Redesigning a minibinder for a nucleoside triphosphate pyrophosphatase

A surface that mixes oily side chains with charged ones poses a double problem: a partner must cover the hydrocarbon without stranding polar groups away from water. The target here, a nucleoside triphosphate pyrophosphatase from Alphaproteobacteria, offered such a site, largely helical and bordered by loops. Nothing was measured experimentally; all structures and binding effects were computational predictions.

Target sequence: MNKPLILASASPTRRRLLAAAGIEFAQQAAGLNEKLIKQEFRSGGQGAADCALALADAKARAVAVRWPDALVIGADQILHCAGKWFDKPAEIEEVRTQLQSLRGLTHELVTAACVVEDRARVWHTLSSAQLSMRRFSDAFLDLYLMAEGPAVLGSVGAYRLEGRGIQLFDEIRGDYFAILGLPLLELAQFLRSRQVLGS

Starting binder, 76 residues: DKKSRDKAFFLLFILDIFYYALKDALEKYRDNGNDKDGEKFLEELKDEAQIFMVKLILYLDKNKKDDKDEDEDDDR

The two are predicted to dock like this:
Amino acid sequence: MNKPLILASASPTRRRLLAAAGIEFAQQAAGLNEKLIKQEFRSGGQGAADCALALADAKARAVAVRWPDALVIGADQILHCAGKWFDKPAEIEEVRTQLQSLRGLTHELVTAACVVEDRARVWHTLSSAQLSMRRFSDAFLDLYLMAEGPAVLGSVGAYRLEGRGIQLFDEIRGDYFAILGLPLLELAQFLRSRQVLGS
Amino acid sequence: DKKSRDKAFFLLFILDIFYYALKDALEKYRDNGNDKDGEKFLEELKDEAQIFMVKLILYLDKNKKDDKDEDEDDDR
């Protein structure tokens, strides 16, 4: 019995990750004001992991209303460092400011994914990665930003690990796919249990 | 408390429907070329519904975890 699989995300990176894994799915943006919601809950002292999961769930539910017979994948990612949460930068100057704030520190990237079926969360996973950014010079940062261009605006933390972003780091502990935005190993295991993927 | 958790699930179900109705209404309001004040009002309602929805999900997650922890922590 093959229920439709829907990714409740507008993220091009999450779409590419699923597609490259050979998973058939439809994509539908959830339309939530994520920045406003994260700001509200950060100021209330909510933990990043709990918030990321609740947002992933909320995104999946927003899509599931139109697709009651589908398995709907929700996902969210929160970067925090020294008690501060970081959102996607709006402009290149904000990229510089964020990278300067992360320089020489270890930040945590929390990635949540869940599946909603029949208006209920039937599966979830949380992934934590610790990324230690080296103390790059401002001159290096200028050349880096010039080379990367506006593509970094689409990423939490203002870096793309799959691109030149690896040059920013001394150490990375965590799952590569989860850092990119989707915990594929765990999701694939769930999809096998639902016979969406072959055993 | 199980009764409080059941009520929160019911509210979440209702809120899902309400949020979608707001989204639909906002799209139709914009398509009909209505005034900016009405559009802003509907957008603010949609945002508040989203915040409440996440609050309910956090509540449900916390109480599910607390129920499990309470069972394990009742031993003395």

Two binder helices met the site. On the first, L12 and D16 lay against target R61, F13 against target R119, and Y20 against target V65 and R66. On the second, Q50 hydrogen-bonded to the backbone of target G31 and N33, while D47, I51, V54 and K55 covered the target's hydrophobic L36, I37 and F41. Binder M53, I57 and L58 followed the target helix bearing A54 and A58, and binder D61 formed a salt bridge with target R121.

Each mutant of the binder was made from, and compared with, the best design so far, called the incumbent.

Mutant 1. The binder with F13D/I51R was a weaker predicted hit than the incumbent. Both mutations put charges where hydrophobic side chains had met the target, at R119 and at L36 and F41. No reliable pose emerged, and neither mutation could be blamed alone.

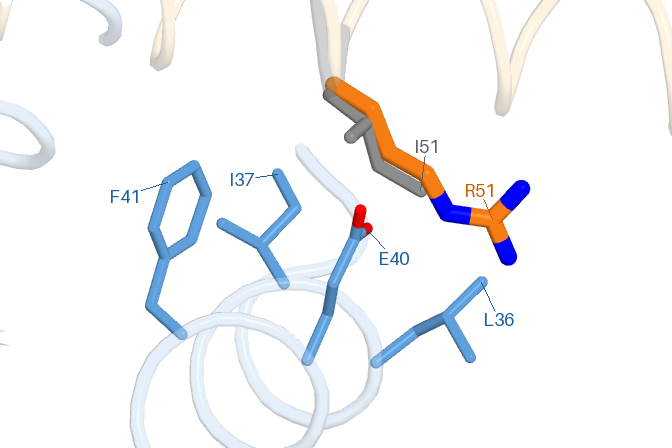
Binder mutation I51R near target L36, I37, E40 and F41, with the old side chain gray, the new one orange and target residues blue. Throughout, dashed lines are the polar contacts of just the one model drawn; the discussion ignores those that don't recur across predictions.

Mutant 2. In the model, Y20D/Q50P rendered the binder less sticky toward the target. Its placement was uncertain, but chemistry suggested two costs. Aspartate lacks the ring that had covered target V65 and R66, and proline can distort a helix while offering nothing to replace glutamine's hydrogen bonds.

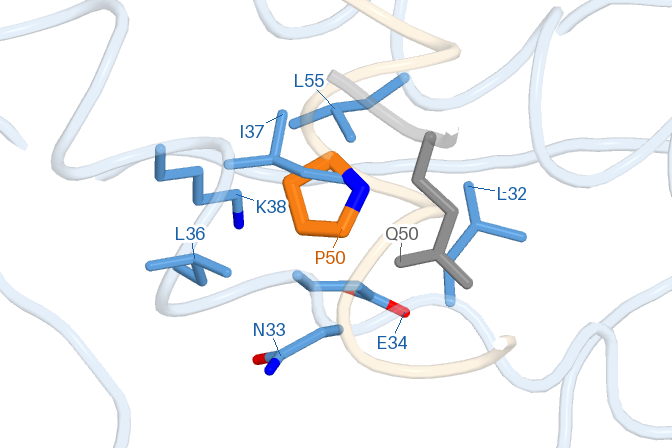
Q50P laid onto the earlier pose, near target L32, N33 and I37.

Mutant 3. From what the model said, Q50K likely diminished binding. The glutamine had touched target L32 and bonded to the backbone on either side of it. The mutant had no dependable pose; a charged amine was presumably a poor substitute for a neutral amide against this loop.

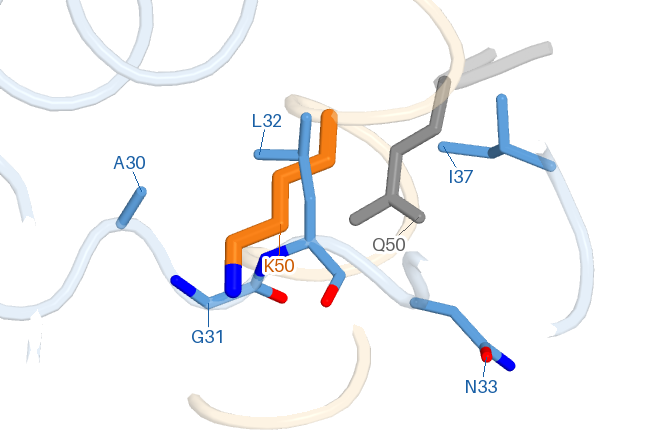
Q50K superimposed on the earlier pose, beside target G31, L32 and N33.

Mutant 4. K23E/V54R gave a weaker computed hit than the incumbent. Binder K23 had only grazed target A30, whereas V54 had rested on target I37 and F41. A long cation on that hydrophobic patch seemed the likelier liability, though the complex could not be placed with confidence.

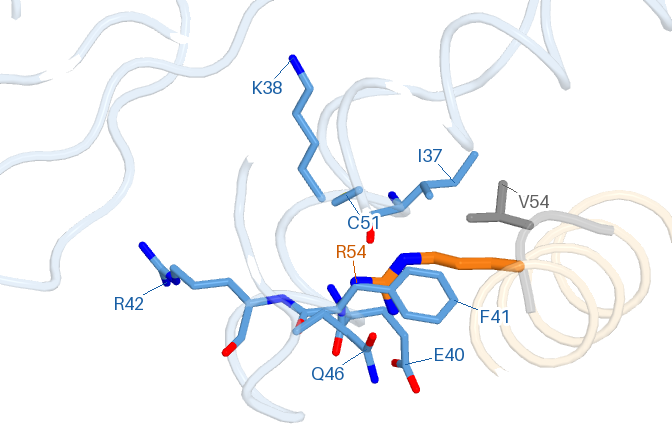
V54R laid onto the earlier pose, near target I37, E40 and F41.

Mutant 5. D24S/Q50R was predicted to make the binder less sticky. Binder D24 had held no lasting contact, so suspicion fell on replacing Q50, which had bonded to the target loop. The new contacts remained unresolved.

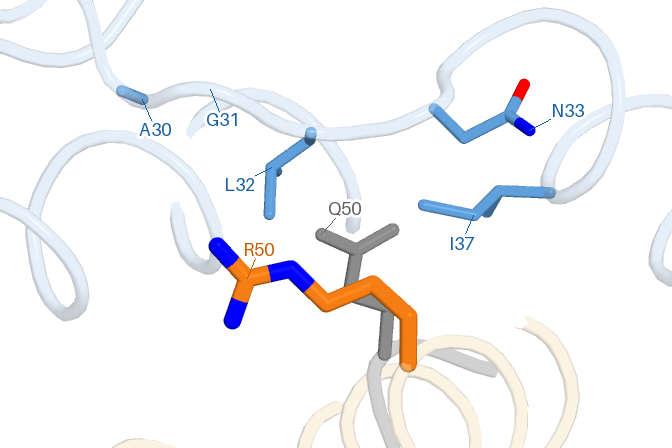
Q50R beside target G31, L32, N33 and I37.

Mutant 6. According to the model, D47E/I51G likely weakened binding. Both original residues had touched target L36, and I51 had also reached target F41. Glycine removes packing surface and loosens helices, a plausible cause, although the mutations were not separated and no trustworthy pose was found.

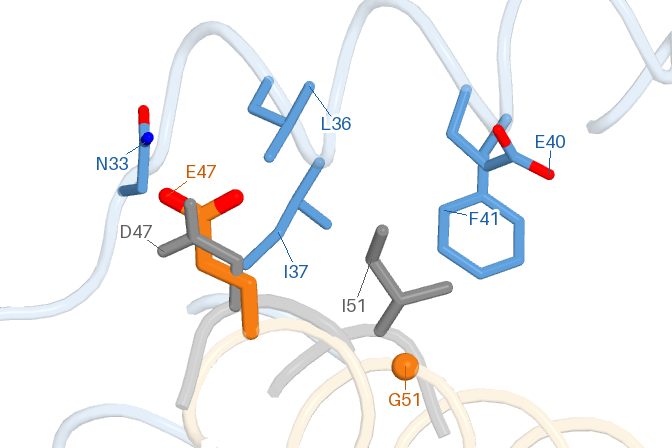
I51G and D47E superimposed on the earlier pose, near target L36, I37 and F41.

Mutant 7. The binder with F13M/I57V was a weaker predicted hit than the incumbent. Both mutations preserved hydrophobicity, but one removed the ring against target R119 and the other shortened the side chain against target A54, D57 and A58. Shape may therefore have mattered, though the geometry was too uncertain to show how.

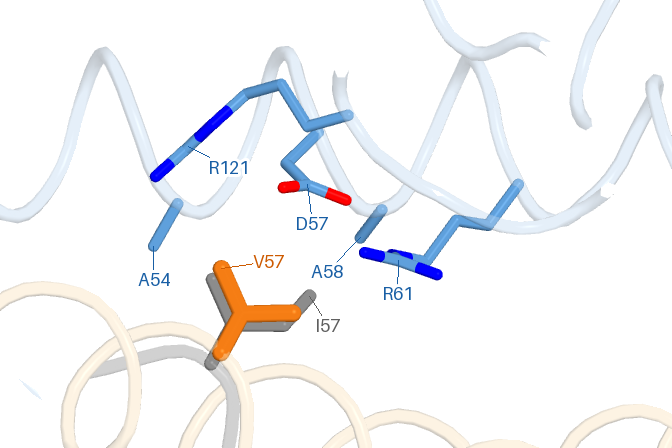
I57V near target A54, D57 and A58.

Mutant 8. Q50R rendered the modelled binder less sticky. Again no clear pose formed, and this time the loss belonged to arginine alone. Together with Q50K, it suggested that the target loop from G31 to N33 disfavored a long, positive side chain at this position.

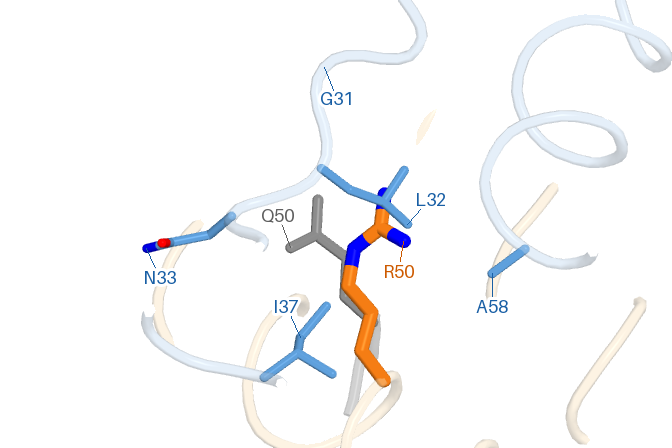
Q50R laid onto the earlier pose, beside target G31, L32 and N33.

Mutant 9. By the model's account, K46N/I57T likely diminished binding. Binder K46 had merely brushed target G31, while I57 had covered target A54, D57 and A58. Threonine, smaller and more polar, probably suited those alanines less well, but no settled pose supported the inference.

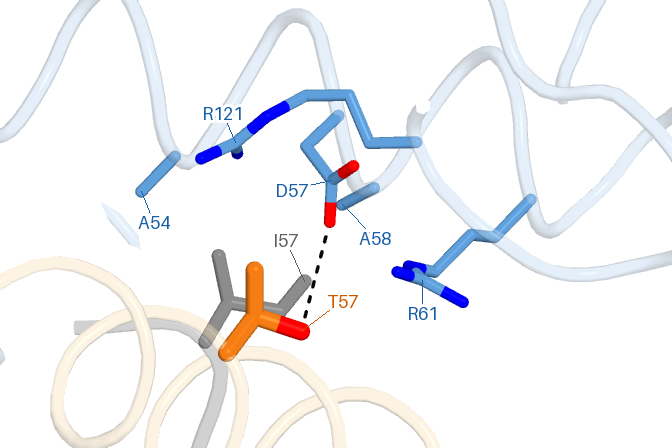
I57T near target A54, D57 and A58.

Mutant 10. V54W/K55R produced a weaker computed hit than the incumbent, which was still the starting design. Both original residues had leaned on target F41. Arginine preserved the charge, whereas tryptophan added considerable bulk, so crowding was a reasonable guess in the absence of a reliable structure.

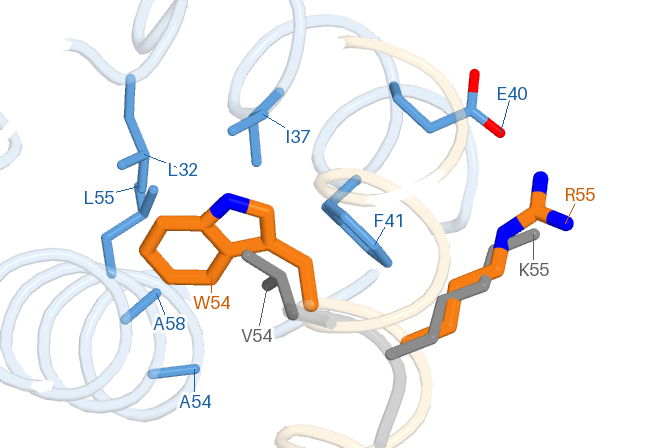
V54W and K55R superimposed on the earlier pose, near target I37, E40 and F41.

Mutant 11. In the prediction, K23Q rendered the binder stickier toward the target. Lysine had skimmed target A30, and glutamine only skimmed target R66. Elsewhere, binder D16 gained contact with target V65, and binder Q50 with target I37. Removing a positive charge near an arginine may have eased repulsion and let the helices settle. This mutant became the incumbent.

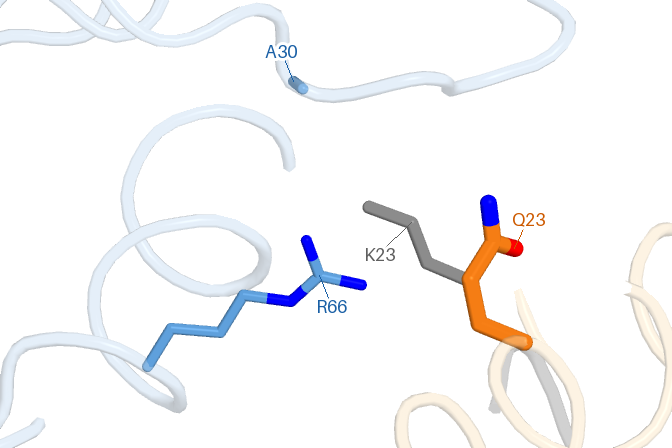
K23Q with target A30 and R66.

Mutant 12. From what the model said, F13H likely had little effect on binding. Histidine lay against target R119 as phenylalanine had, suggesting that either flat ring could serve beside the arginine. The mutation was not kept.

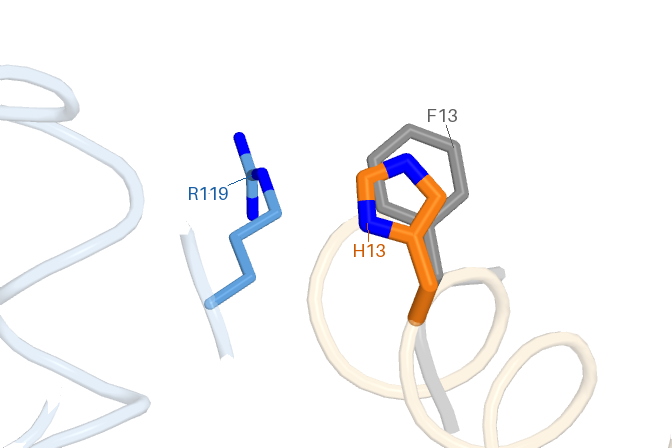
F13H beside target R119.

Mutant 13. The binder with D16E/Q50L was predicted to be a hit comparable to the incumbent. E16 formed salt bridges with target R61 and R119, while L50 kept contact with target L32 and I37 but gave up the hydrogen bond to target N33. Binder K55 paired with target E40, and both I51 and K55 left target F41. Gains and losses may have cancelled, and the incumbent stayed.

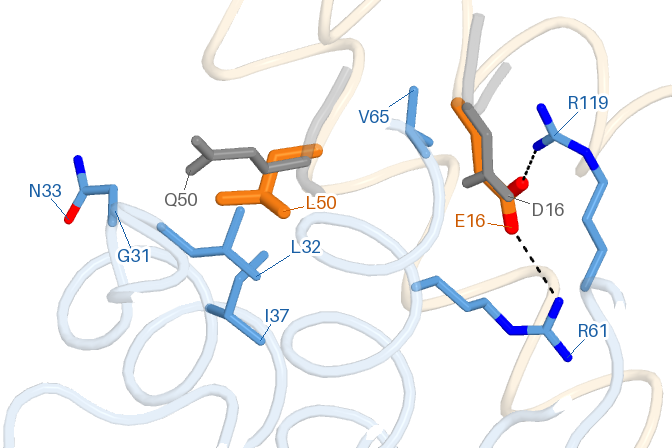
Q50L and D16E with target L32, N33, I37, R61 and R119.

Mutant 14. V54W rendered the modelled binder far less sticky. Valine had fitted against target I37 and F41, whereas the tryptophan mutant found no convincing pose. With no second mutation to share the blame, the simplest reading was that the space could not hold an indole ring.

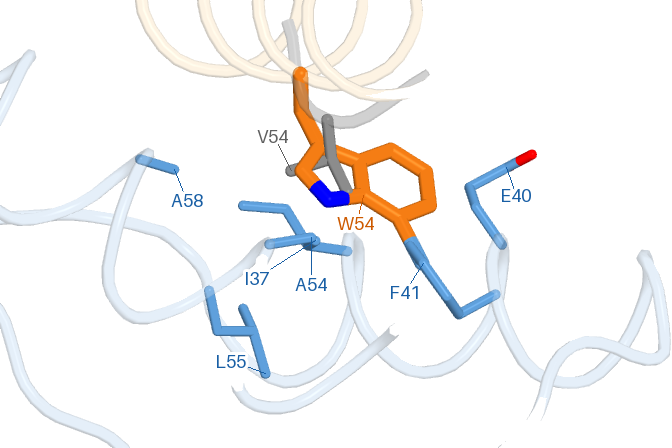
V54W among target I37, F41, A54 and A58.

Mutant 15. According to the model, D16E/Y20M likely enhanced binding greatly. Glutamate, one methylene longer than aspartate, kept contact with target V65 and formed a salt bridge with target R61. Methionine preserved tyrosine's packing on target V65 and R66 and added a hydrogen bond from its own backbone to R66. That arginine also paired with binder D24, perhaps given room by the slimmer side chain. Neither mutation was tested alone, and both passed into the new incumbent.

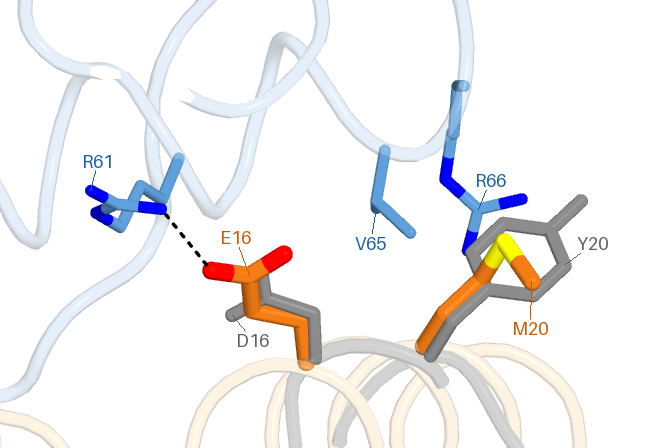
D16E and Y20M with target R61, V65 and R66.

Mutant 16. V54P/I57S gave a far weaker predicted hit than the incumbent. P54 still touched target I37 and F41 and also reached A54 and A58, while S57 exchanged isoleucine's packing for a hydrogen bond to target D57. Binder K62 gained a salt bridge with target D50, but binder M20 lost its bond to target R66. Helix strain and reduced hydrophobic burial plausibly outweighed the new contacts.

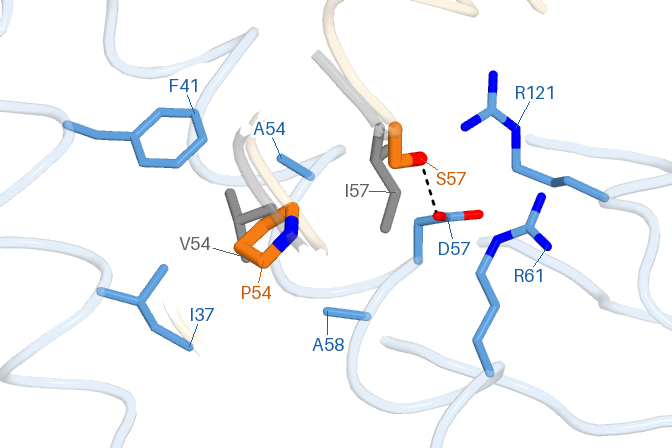
V54P and I57S near target I37, F41, A54, D57 and A58.

Mutant 17. In the model, Y19N/D47Y made the binder stickier. Where D47 had simply touched target L36, tyrosine covered L36 and I37 and hydrogen-bonded to the L36 backbone. N19 gave up tyrosine's hold on target G31 and L32 and scarcely reached A62, but binder Q50 took up a bond to G31, and binder M53 met target A58. An aromatic ring probably suited the hydrophobic patch better than a carboxylate, although the credit belonged to the pair. Both were carried forward.

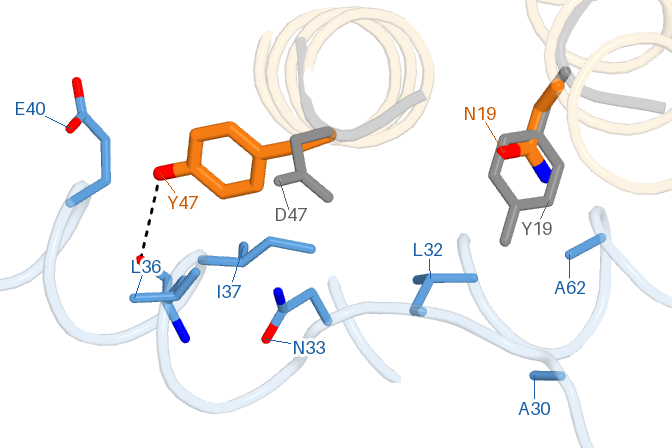
D47Y and Y19N with target L32, L36, I37 and A62.

Mutant 18. By the model's account, F13H/V54A likely left binding about the same. H13 added a hydrogen bond to target R119, and the new alanine still touched target F41. Binder Q23 bonded to target R66, but binder Y47 lost its bond to target L36 and its contact with I37. These exchanges apparently balanced, and neither mutation was retained.

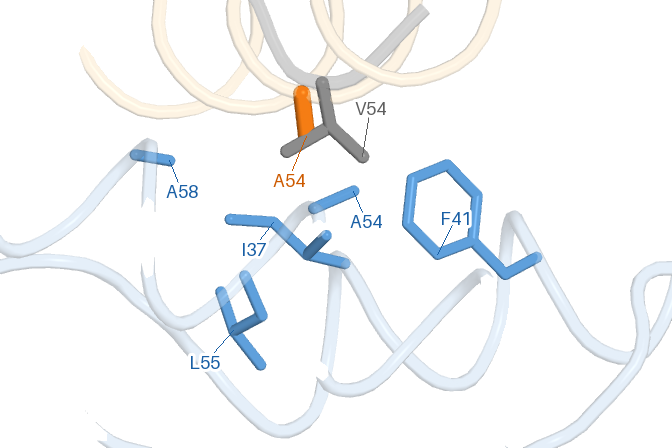
V54A among target I37, F41, A54 and A58.

The best design overall was mutant 17, which carried D16E/Y19N/Y20M/K23Q/D47Y. It was predicted to bind far better than the starting design, through a confidently modelled interface.

Final binder: DKKSRDKAFFLLFILEIFNMALQDALEKYRDNGNDKDGEKFLEELKYEAQIFMVKLILYLDKNKKDDKDEDEDDDR

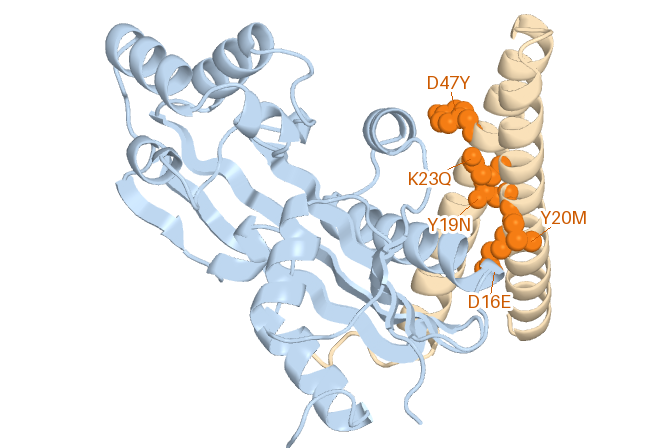
The whole final complex, with the target pale blue, the binder pale orange and side chains that differ from the start as orange spheres.

On the binder's first helix, the predictions favored residues complementary to the target's arginines: E16 and D24 paired with target R61 and R66, methionine at position 20 lay over V65 and R66, and neutral glutamine was preferred to lysine at 23. Binder L12 supported the contact with R61, and either phenylalanine or histidine at 13 served against target R119.

On the second helix, they favored closely fitted hydrophobic cover. Binder Y47, introduced together with N19, joined I51 and a small residue at 54, valine or alanine, over target L36, I37 and F41. Binder M53, I57 and L58 covered the target's alanines, flanked by Q50 bonding to the target loop and D61 pairing with target R121. The clearest things to avoid were lysine or arginine at binder position 50 and tryptophan at 54. Double mutants also argued, less directly, against proline or glycine in this helix, arginine at 51 or 54, and smaller side chains at 57.